A phenylalanine on a helix near the start of the target chain is a landmark of this site: in the starting design, side chains from both binder helices gather around its ring. The target is a class I SAM-dependent methyltransferase from Sulfuricurvum sp., possibly one domain of it, and the binder is a 63-residue minibinder. Every structure and outcome here is a model's prediction, untested by experiment.

Target sequence: MNNEEQTIKENIKSTFDNVAKSYDRNQQFILSAKKMVDLIHSENDNLNILDLSTGTGHIAIELAKKFPKANIYGVDISEEMLNIARLKTKEHGINNITYLVQDVENLNFEDTKFDFITCGYGLFFYPNMEKVVSDISERLSDEGKFIFSTFTDQAFQPYSKIFLELLEQNYNIAPPKRIEKRQLTTQDEIETLCAHIEYDSLEIHDIEIVFPMEINEWWQLLNSTGYKGLLNQLESNYSQFEKEYIEHLQSISQDNCIDFNANSLISIVSKVDSSR

Starting binder: SERRERRRVEILSYLIDQFMLFMAILYRMGFIDPEEFQKFTKEYSKLAVEVVEEKLDKEEEEE

This is the structural model for those sequences.
């Protein structure tokens, strides 16, 4: 067992011991799922719906609540995620979702067509996005829709920017080199990707997802895994940095709470009816 | 038991959502690529299940 794996296990154990004290879960994925499903309308009772990279089932569960007669499939590469999704689905008393382990780049649904295909914050993770979008287009029924969410270019700001700038400017700790990848944070990027398929319409909805978070909760998030490597470089300066960063956040906060922001774009691609 | 399964779902959902938030932040800031995101998520999910099961087993033994 390497040191990284052991560190992760210790963080999980610590979180387990404190979960009752942290019942205010991050709700961004639940809120995002609800906002996406609110945009999905149909008078048809017998819908086929596919949720791509369903994870622990946030979108699939909201779809099942709205469309109790629909046939809903949730796919993910991770069996562990799907096992959690199955348990959540059972806890909600839902019985119209089938969870399958599949690679989104190699879906196996034979000739099944879907009235809605959804993807929450997953599309930009597929190595061949164009192939996935093309495959989705072929699996949509006539007038079917592909609905997906991505982050805006302002998501999680300014708090991450302030954190990185303070580390660099005051402690000479450079941020890691930024990896340039298509993140689908703008209308232009989304339009360019969707131009690989033929569609009747493309709607892009700017969705505000703001959630109050105590400054200490944000600090704990930064200390978990992702940014911990940068914080370790502080060594004896850790406490000084913590004080400076928290005081800065307090200067722009109300009642020691910051507005946590996961602002998103929800895109709806409507398929051209091939019989026309 | 039903109490154990409900507590398991609550804890794992919280852990996974918090981890996915961290990965989304790293991704948005350009610190990881999609392959790293998927790899870390798979590794984390396995470890989270293992640790949560161990902690829940210990709680049942103490009851």
């Amino acid at each position: 067992m390497n040191n990284e794996e052991q560190t992760i296990k210790e963080n999980i154990k610590s979180t387990f011991d404190n979960v009752a004290k942290s019942y205010d879960r991050n709700q961004q994925f639940i809120l995002s799922a609800k906002k996406m499903v609110d945009l999905i309308h149909s008078e048809n009772d017998n819908l086929n719906i596919l949720d791509l990279s369903t994870g622990t089932g946030h979108i699939a569960i909201e779809l099942a609540k709205k469309f109790p007669k629909a046939n809903i499939y949730g796919v993910d590469i991770s069996e562990e995620m799907l096992n959690i999704a199955r348990l959540k689905t059972k806890e909600h008393g839902i019985n119209n979702i089938t969870y399958l382990v599949q690679d989104v780049e190699n879906l196996n649904f034979e000739d099944t067509k879907f009235d809605f295909i959804t993807c929450g914050y997953g599309l930009f993770f597929y190595p061949n996005m164009e192939k996935v979008v093309s495959d989705i287009s072929e699996r949509l029924s006539d007038e079917g829709k592909f609905i997906f969410s991505t982050f805006t270019d302002q998501a999680f700001q300014p708090y991450s920017k302030i954190f990185l700038e303070l580390l660099e400017q005051n402690y000479n700790i450079a941020p890691p080199k930024r990896i340039e990848k298509r993140q689908l944070t703008t209308q232009d990027e989304i339009e360019t990707l969707c131009a690989h398929i033929e569609y009747d319409s493309l709607e892009i909805h700017d969705i505000e997802i703001v959630f109050p978070m105590e400054i200490n909760e944000w600090w704990q998030l930064l200390n978990s895994t992702g940014y911990k490597g940068l914080l370790n470089q502080l060594e004896s300066n850790y406490s000084q940095f913590e004080k400076e960063y928290i005081e800065h956040l307090q200067s722009i906060s109300q009642d020691n709470c910051i507005d946590f922001n996961a602002n998103s774009l929800i895109s709806i691609v409507s398929k051209v009816d091939s019989s026309r | 038991s039903e109490r154990r399964e409900r507590r398991r779902v609550e804890i794992l959902s919280y852990l996974i959502d918090q981890f996915m938030l961290f990965m989304a932040i790293l991704y948005r800031m350009g610190f990881i690529d999609p392959e790293e995101f998927q790899k870390f998520t798979k590794e984390y999910s396995k470890l989270a299940v293992e640790v949560v099961e161990e902690k829940l087993d210990k709680e049942e033994e103490e009851e």

All mutations are in the binder, and each variant is built on, and compared with, the best design so far.

The first variant changes leucine 21 to tyrosine and phenylalanine 31 to glutamine. Leu21, in the first helix, rests on target Phe156 and Phe260; Phe31, in the connecting loop, lies against target Leu164, Pro175, Pro176 and Tyr227. It scores below the starting design and is dropped. Tyr21 reaches additional target rings, Phe29 and Phe211, while Gln31 keeps only Pro176 and Tyr227. Either a crowded tyrosine or a polar amide on a hydrophobic patch could be responsible.

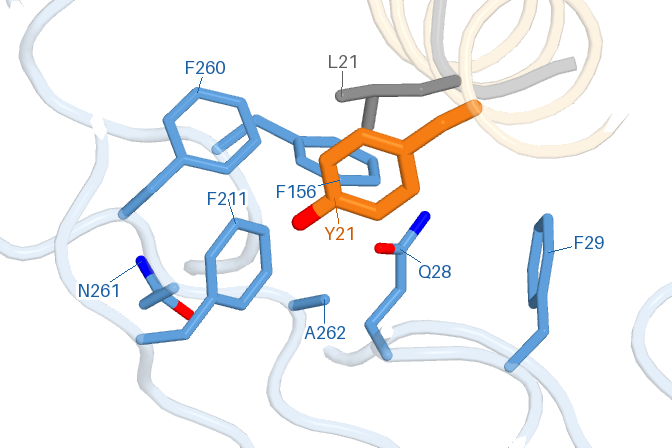
Leucine 21 to tyrosine near target Phe29, Phe156, Phe211 and Phe260, with the old side chain gray, the new one orange and target residues blue. Here and below, any dashes link polar atoms that lie close in one sampled model; the text follows the consensus of the predictions, so the two can differ.

Next come glutamate 5 to glutamine and tyrosine 27 to leucine. Glu5 grazes target Leu87, and Tyr27 sits against target Phe124, Phe125 and Gln183. Predicted affinity increases, and both mutations are kept. Gln5 settles onto Leu87, Leu27 retains both phenylalanines and a backbone hydrogen bond to Gln183, and binder Met23 now meets target Phe125. A smaller residue at 27 may seat the helix better, though removing the charge at 5 could also help.

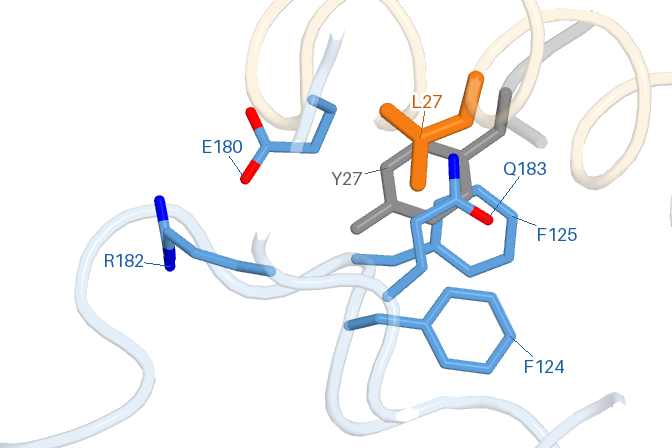
Tyrosine 27 to leucine beside target Phe124, Phe125 and Gln183.

Arginine 8 to lysine, isoleucine 11 to valine and phenylalanine 22 to leucine all lie in the first helix. The original residues respectively brush target Leu87, touch target Phe16, and cover target Leu221, Leu222 and Thr225. This variant scores above the best design so far and replaces it. Lys8 has no lasting contact, Val11 keeps Phe16, and both Leu22 and neighboring Leu21 touch target Leu221. The contacts offer no clear explanation for the gain.

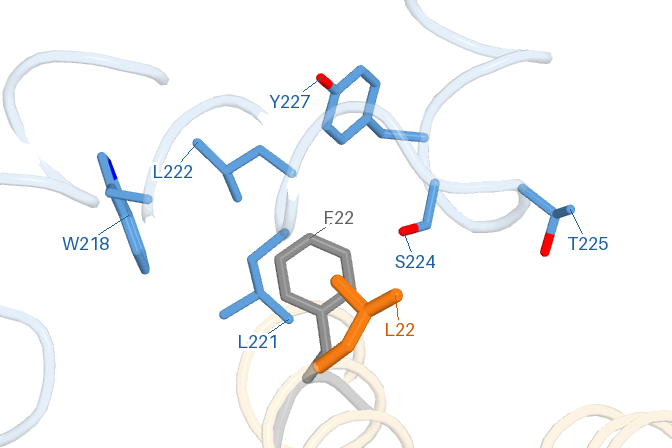
Phenylalanine 22 to leucine near target Leu221, Leu222 and Thr225.

Another variant combines phenylalanine 19 to histidine, glutamine 38 to arginine and lysine 42 to leucine. Phe19 has no regular partner, while Gln38 and Lys42, in the second helix, touch target Pro127 and Ile77 respectively. By the model, it is less likely to bind, so it is set aside. His19 stays unengaged, Arg38 only skims target Ile77 and Asp103, and Leu42 moves to target Ser78. Binder Met23 loses target Phe125, which may contribute.

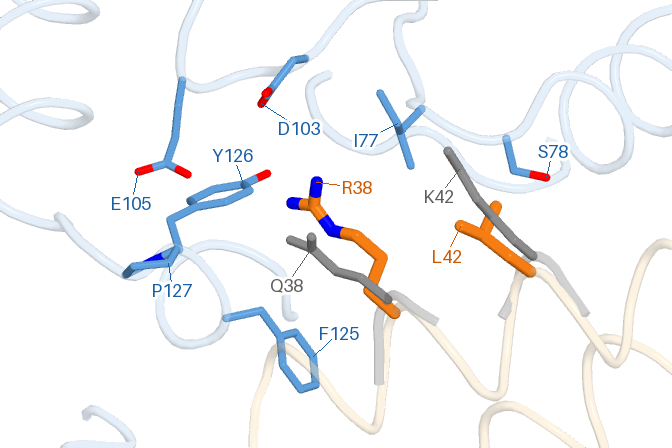
Glutamine 38 to arginine and lysine 42 to leucine near target Ile77, Ser78, Asp103 and Pro127.

Glutamine 5 to leucine, leucine 22 to glutamine and phenylalanine 31 to lysine are tried together. Gln5 touches target Leu87, Leu22 target Leu221, and Phe31 target Leu164, Pro175, Pro176 and Leu230. The combination is predicted to weaken binding greatly and is discarded. Leu5 keeps its partner and Gln22 adds a hydrogen bond to target Ser224, but Lys31 holds only Pro176 and Leu230, and binder Met23 again leaves target Phe125. A charge on the loop's hydrophobic patch is a plausible cost.

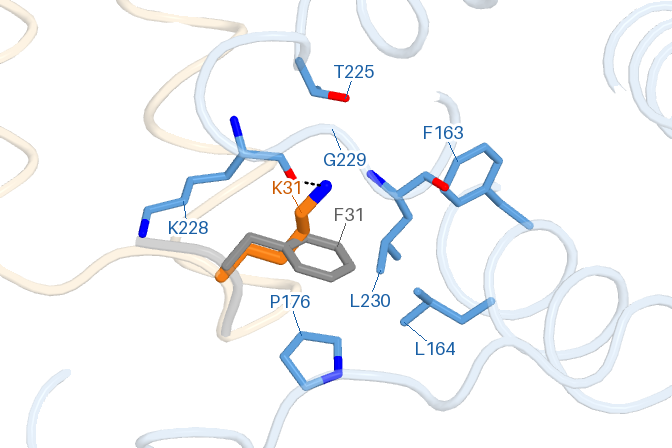
Phenylalanine 31 to lysine near target Leu164, Pro176 and Leu230.

The next mutations are glutamine 5 to valine, alanine 24 to isoleucine and alanine 48 to valine. Gln5 rests on target Leu87, Ala24 faces target Phe151, and Ala48 just reaches target Ile12. Predicted affinity decreases, and none is kept. Val5 loses Leu87, Val48 closes on Ile12, and Ile24 meets target Phe29, Phe125, Phe151 and Phe156. Binder Met23 loses Phe125, suggesting that extra bulk at 24 displaces useful packing.

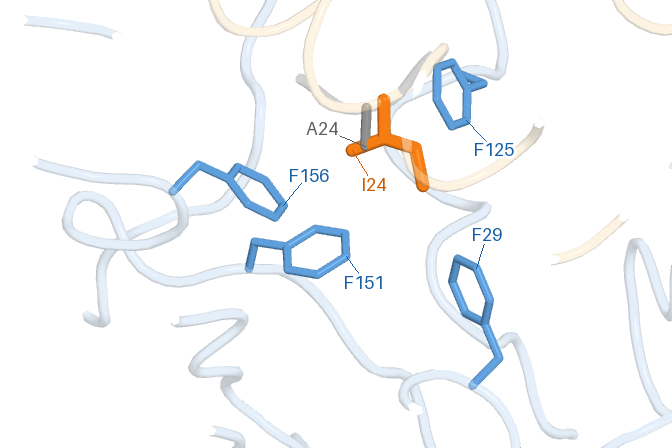
Alanine 24 to isoleucine among target Phe29, Phe125, Phe151 and Phe156.

Methionine 23 to glutamine is paired with glutamine 38 to arginine. Met23 lies on target Phe125, and Gln38 on target Pro127. The pair scores far below the best design so far and is dropped. Gln23 finds no stable partner, Arg38 shifts onto Phe125, and binder Arg28 loses its hydrogen bond to the backbone of target Thr152. Methionine's flexible, nonpolar chain probably suits the aromatic face better than an amide does.

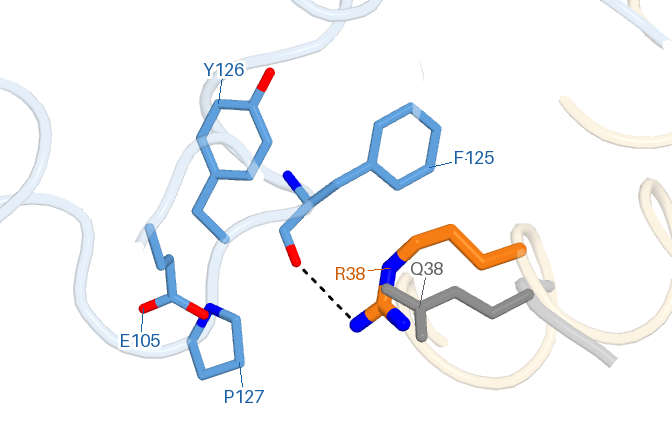
Glutamine 38 to arginine near target Phe125, Tyr126 and Pro127.

Now come isoleucine 16 to phenylalanine, aspartate 33 to threonine and lysine 42 to leucine. Ile16 touches target Thr56 and Met81, Asp33 has no steady partner, and Lys42 lies on target Ile77. These mutations are predicted to strengthen binding, and all carry forward. The new ring at 16 also reaches target Ile84, Leu42 spans target Ile77 and Ser78, and Thr33 stays free. Fuller hydrophobic packing is a likely reason, though the credit cannot be divided.

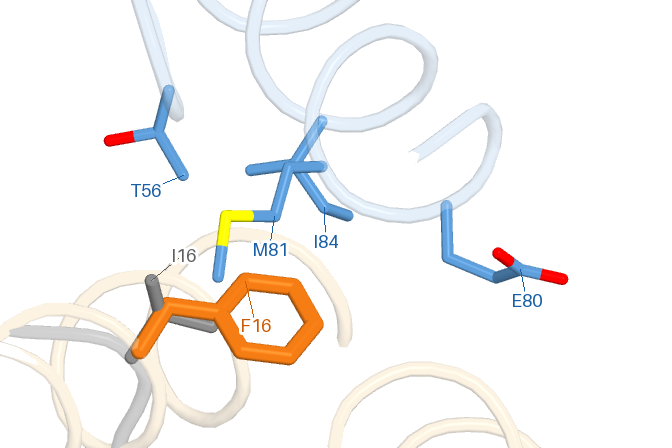
Isoleucine 16 to phenylalanine beside target Thr56, Met81 and Ile84.

Glutamine 5 to leucine returns with leucine 12 to alanine and lysine 55 to arginine. Gln5 touches target Leu87 and Leu12 target Ile84; Lys55 lies on target Phe16 and forms a salt bridge with target Asp17. Predicted affinity is essentially unchanged, so the best design so far stays. Each replacement keeps the same partners, which may explain the tolerance.

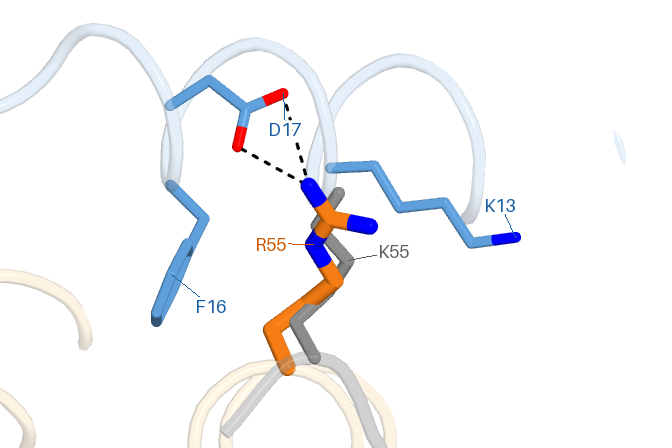
Lysine 55 to arginine near target Lys13, Phe16 and Asp17.

The following variant has glutamate 10 to threonine, phenylalanine 31 to leucine and glutamate 35 to lysine. Glu10 grazes target Val19 and Ala20, Phe31 covers target Phe163, Leu164, Pro176, Tyr227 and Leu230, and Glu35 touches target Pro127. It scores about level and is not adopted. Thr10 remains peripheral, Lys35 keeps Pro127, and Leu31 gives up Phe163 and Leu164 but adds a backbone hydrogen bond to Tyr227. A nonaromatic hydrophobe seems adequate at 31.

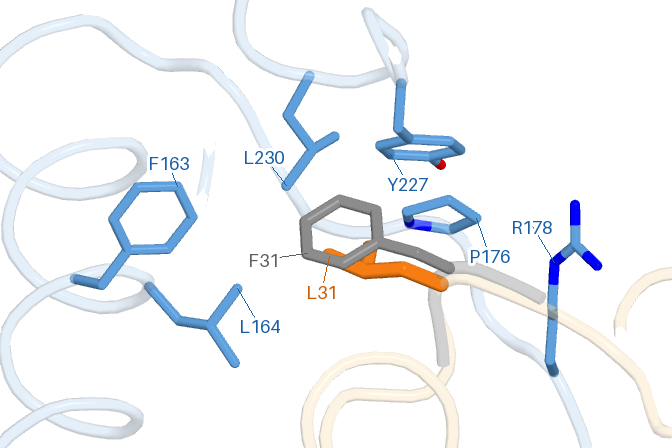
Phenylalanine 31 to leucine near target Pro176, Tyr227 and Leu230.

Arginine 28 to serine accompanies phenylalanine 31 to isoleucine and glutamate 35 to asparagine. Arg28 touches target Phe156 and hydrogen-bonds to target Gln183 and the Thr152 backbone; Phe31 and Glu35 sit as just described. The model finds binding about as likely as before, and nothing is kept. Ser28 retains Phe156 and makes a backbone hydrogen bond with target Arg178, Ile31 touches only Leu230, and Asn35 keeps Pro127. Arginine's hydrogen bonds therefore appear dispensable here.

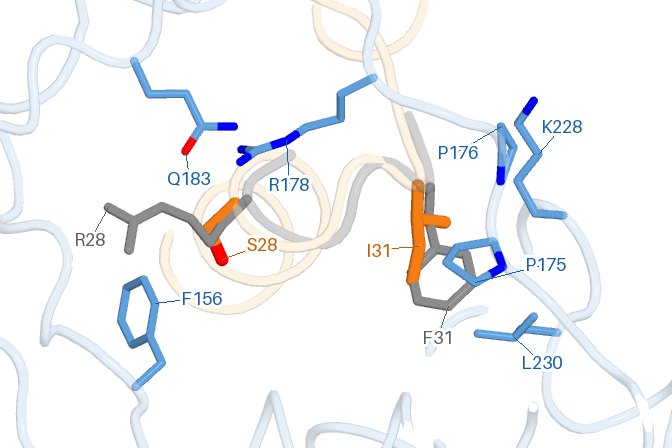
Phenylalanine 31 to isoleucine and arginine 28 to serine near target Phe156, Arg178, Gln183 and Leu230.

Next are glutamate 10 to arginine, leucine 22 to serine and phenylalanine 37 to alanine. Glu10 skims target Val19 and Ala20, Leu22 now covers target Leu221, Leu222 and Thr225, and Phe37 meets target Phe125. Predicted affinity holds steady, and the variant is set aside. Arg10 reaches target Tyr23, Ser22 hydrogen-bonds to the Leu221 backbone, and Ala37 still touches Phe125. The new interactions may offset the lost bulk.

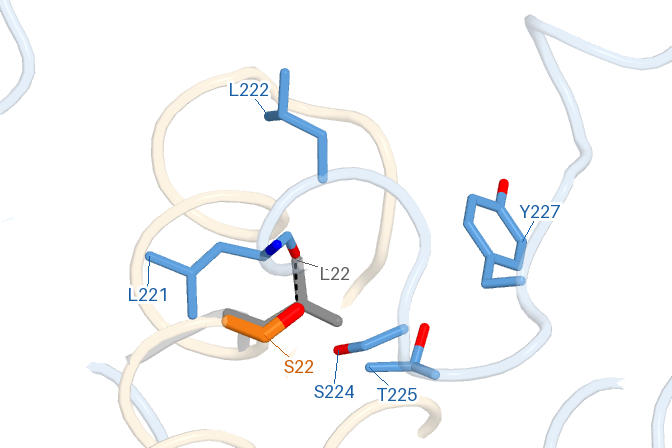
Leucine 22 to serine near target Leu221, Leu222 and Thr225.

Phenylalanine 19 to histidine and glutamine 38 to arginine reappear on the current background, where Phe19 brushes target Met81 and Gln38 touches target Pro127. The pair scores about the same as the best design so far, which stays. His19 is unengaged, while Arg38 touches target Ile77 and forms a salt bridge with target Asp103. Arginine is thus tolerated here, which points toward Gln23 in the earlier large loss, although the backgrounds differ.

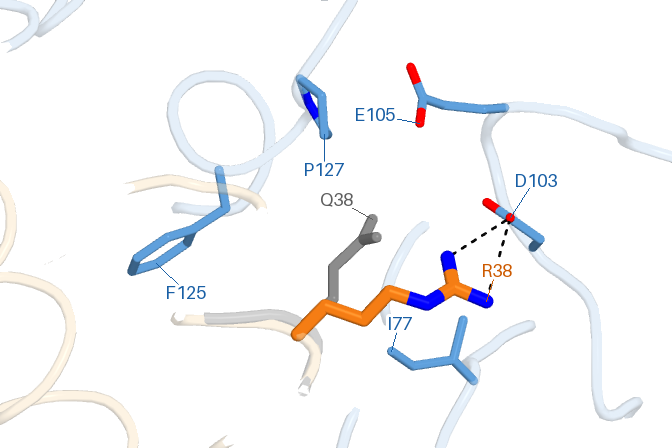
Glutamine 38 to arginine near target Ile77, Asp103 and Pro127.

Arginine 7 to leucine joins valine 11 to serine and leucine 47 to phenylalanine. Arg7 lies on target Phe16 and hydrogen-bonds to its backbone, Val11 touches target Phe16 and Val19, and Leu47 meets target Ile8 and Lys9. The set is predicted to leave binding much the same and is not retained. Leu7 disengages, Ser11 keeps only Phe16, and Phe47 adds target Glu5. Gains and losses may balance.

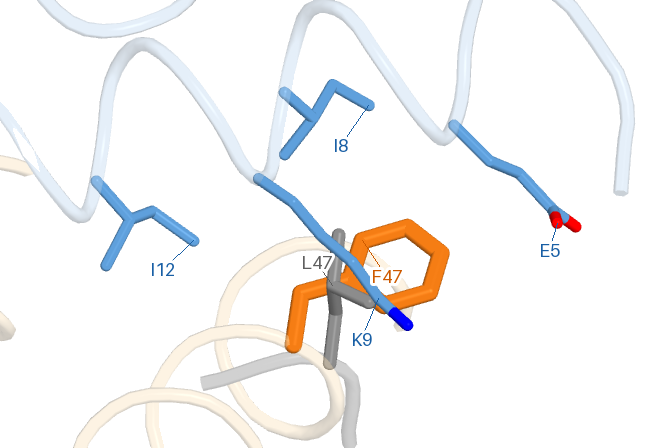
Leucine 47 to phenylalanine beside target Glu5, Ile8 and Lys9.

Another variant brings isoleucine 25 to tyrosine, leucine 26 to tyrosine and lysine 46 to arginine. Ile25 touches target Phe156 and Trp218, Leu26 target Tyr227, and Lys46 target Glu80. Predicted affinity barely moves, so these are left behind. Tyr25 hydrogen-bonds to target Ser160, Tyr26 to target Thr225 and the backbone of Leu222 and Tyr227, and Arg46 loosens from Glu80. Buried hydroxyls must give up water, which may cancel the benefit of their new bonds.

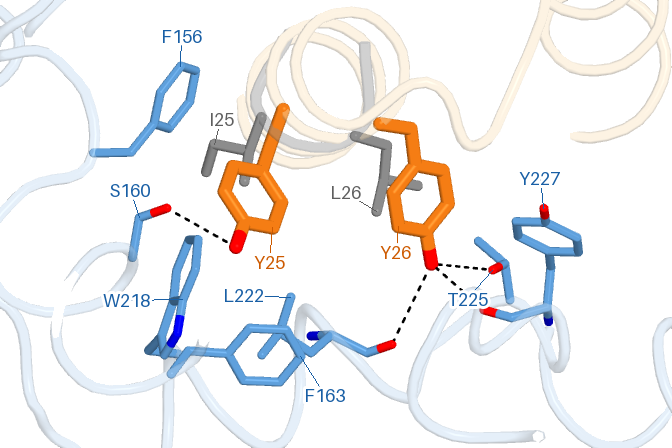
Isoleucine 25 to tyrosine and leucine 26 to tyrosine near target Ser160, Trp218, Thr225 and Tyr227.

Leucine 22 to methionine is combined with alanine 24 to methionine. Leu22 covers target Leu221, Leu222 and Thr225, and Ala24 faces target Phe151. This variant is less likely to bind, by the model, and is dropped. Met22 keeps only Leu221, while Met24 extends to target Phe29, Tyr121 and Phe125. As with isoleucine at 24, binder Met23 loses Phe125, again suggesting crowding.

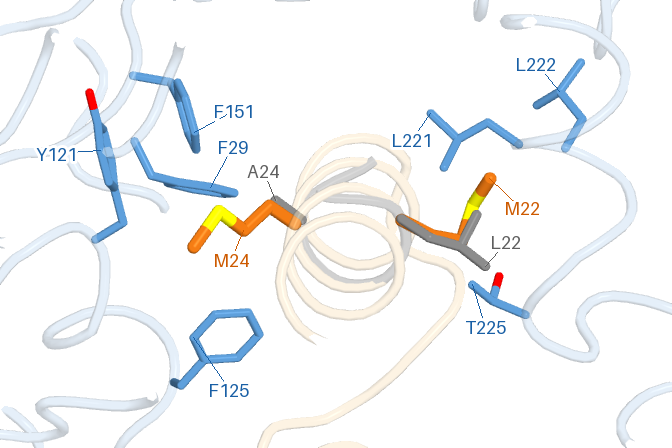
Alanine 24 to methionine and leucine 22 to methionine near target Phe125, Phe151 and Leu221.

The best design overall carries Gln5, Lys8, Val11, Phe16, Leu22, Leu27, Thr33 and Leu42. It scores far above the starting design, and its predicted interface is confident.

Final binder: SERRQRRKVEVLSYLFDQFMLLMAILLRMGFITPEEFQKFTLEYSKLAVEVVEEKLDKEEEEE

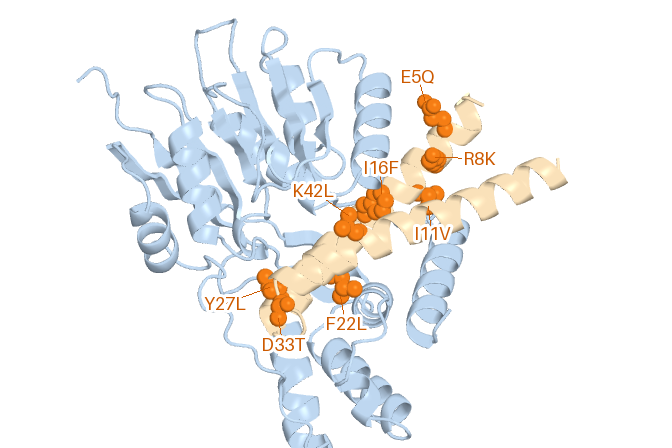
The whole final complex, with the target pale blue, the binder pale orange and the side chains that differ from the start as orange spheres.

For this target, the predictions favor a largely hydrophobic first helix, with the caveat that every mutation was tried alongside others. Its core is phenylalanine at 16 against target Met81 and Ile84, leucine at 21 and isoleucine at 25 against target Phe156, and methionine at 23 and leucine at 27 against target Phe125. Position 24 appears to need a small side chain, and loop position 31 a hydrophobic one. The second helix adds nonpolar contacts with target Ile8, Ile12, Phe16 and Ile77, plus a positive residue at 55 for target Asp17. Binder positions 10, 28, 35 and 37 look more forgiving. The predictions argue against bulk at 24, polar residues at 23 or 31, and changes that pull Met23 off target Phe125, even when they add contacts elsewhere.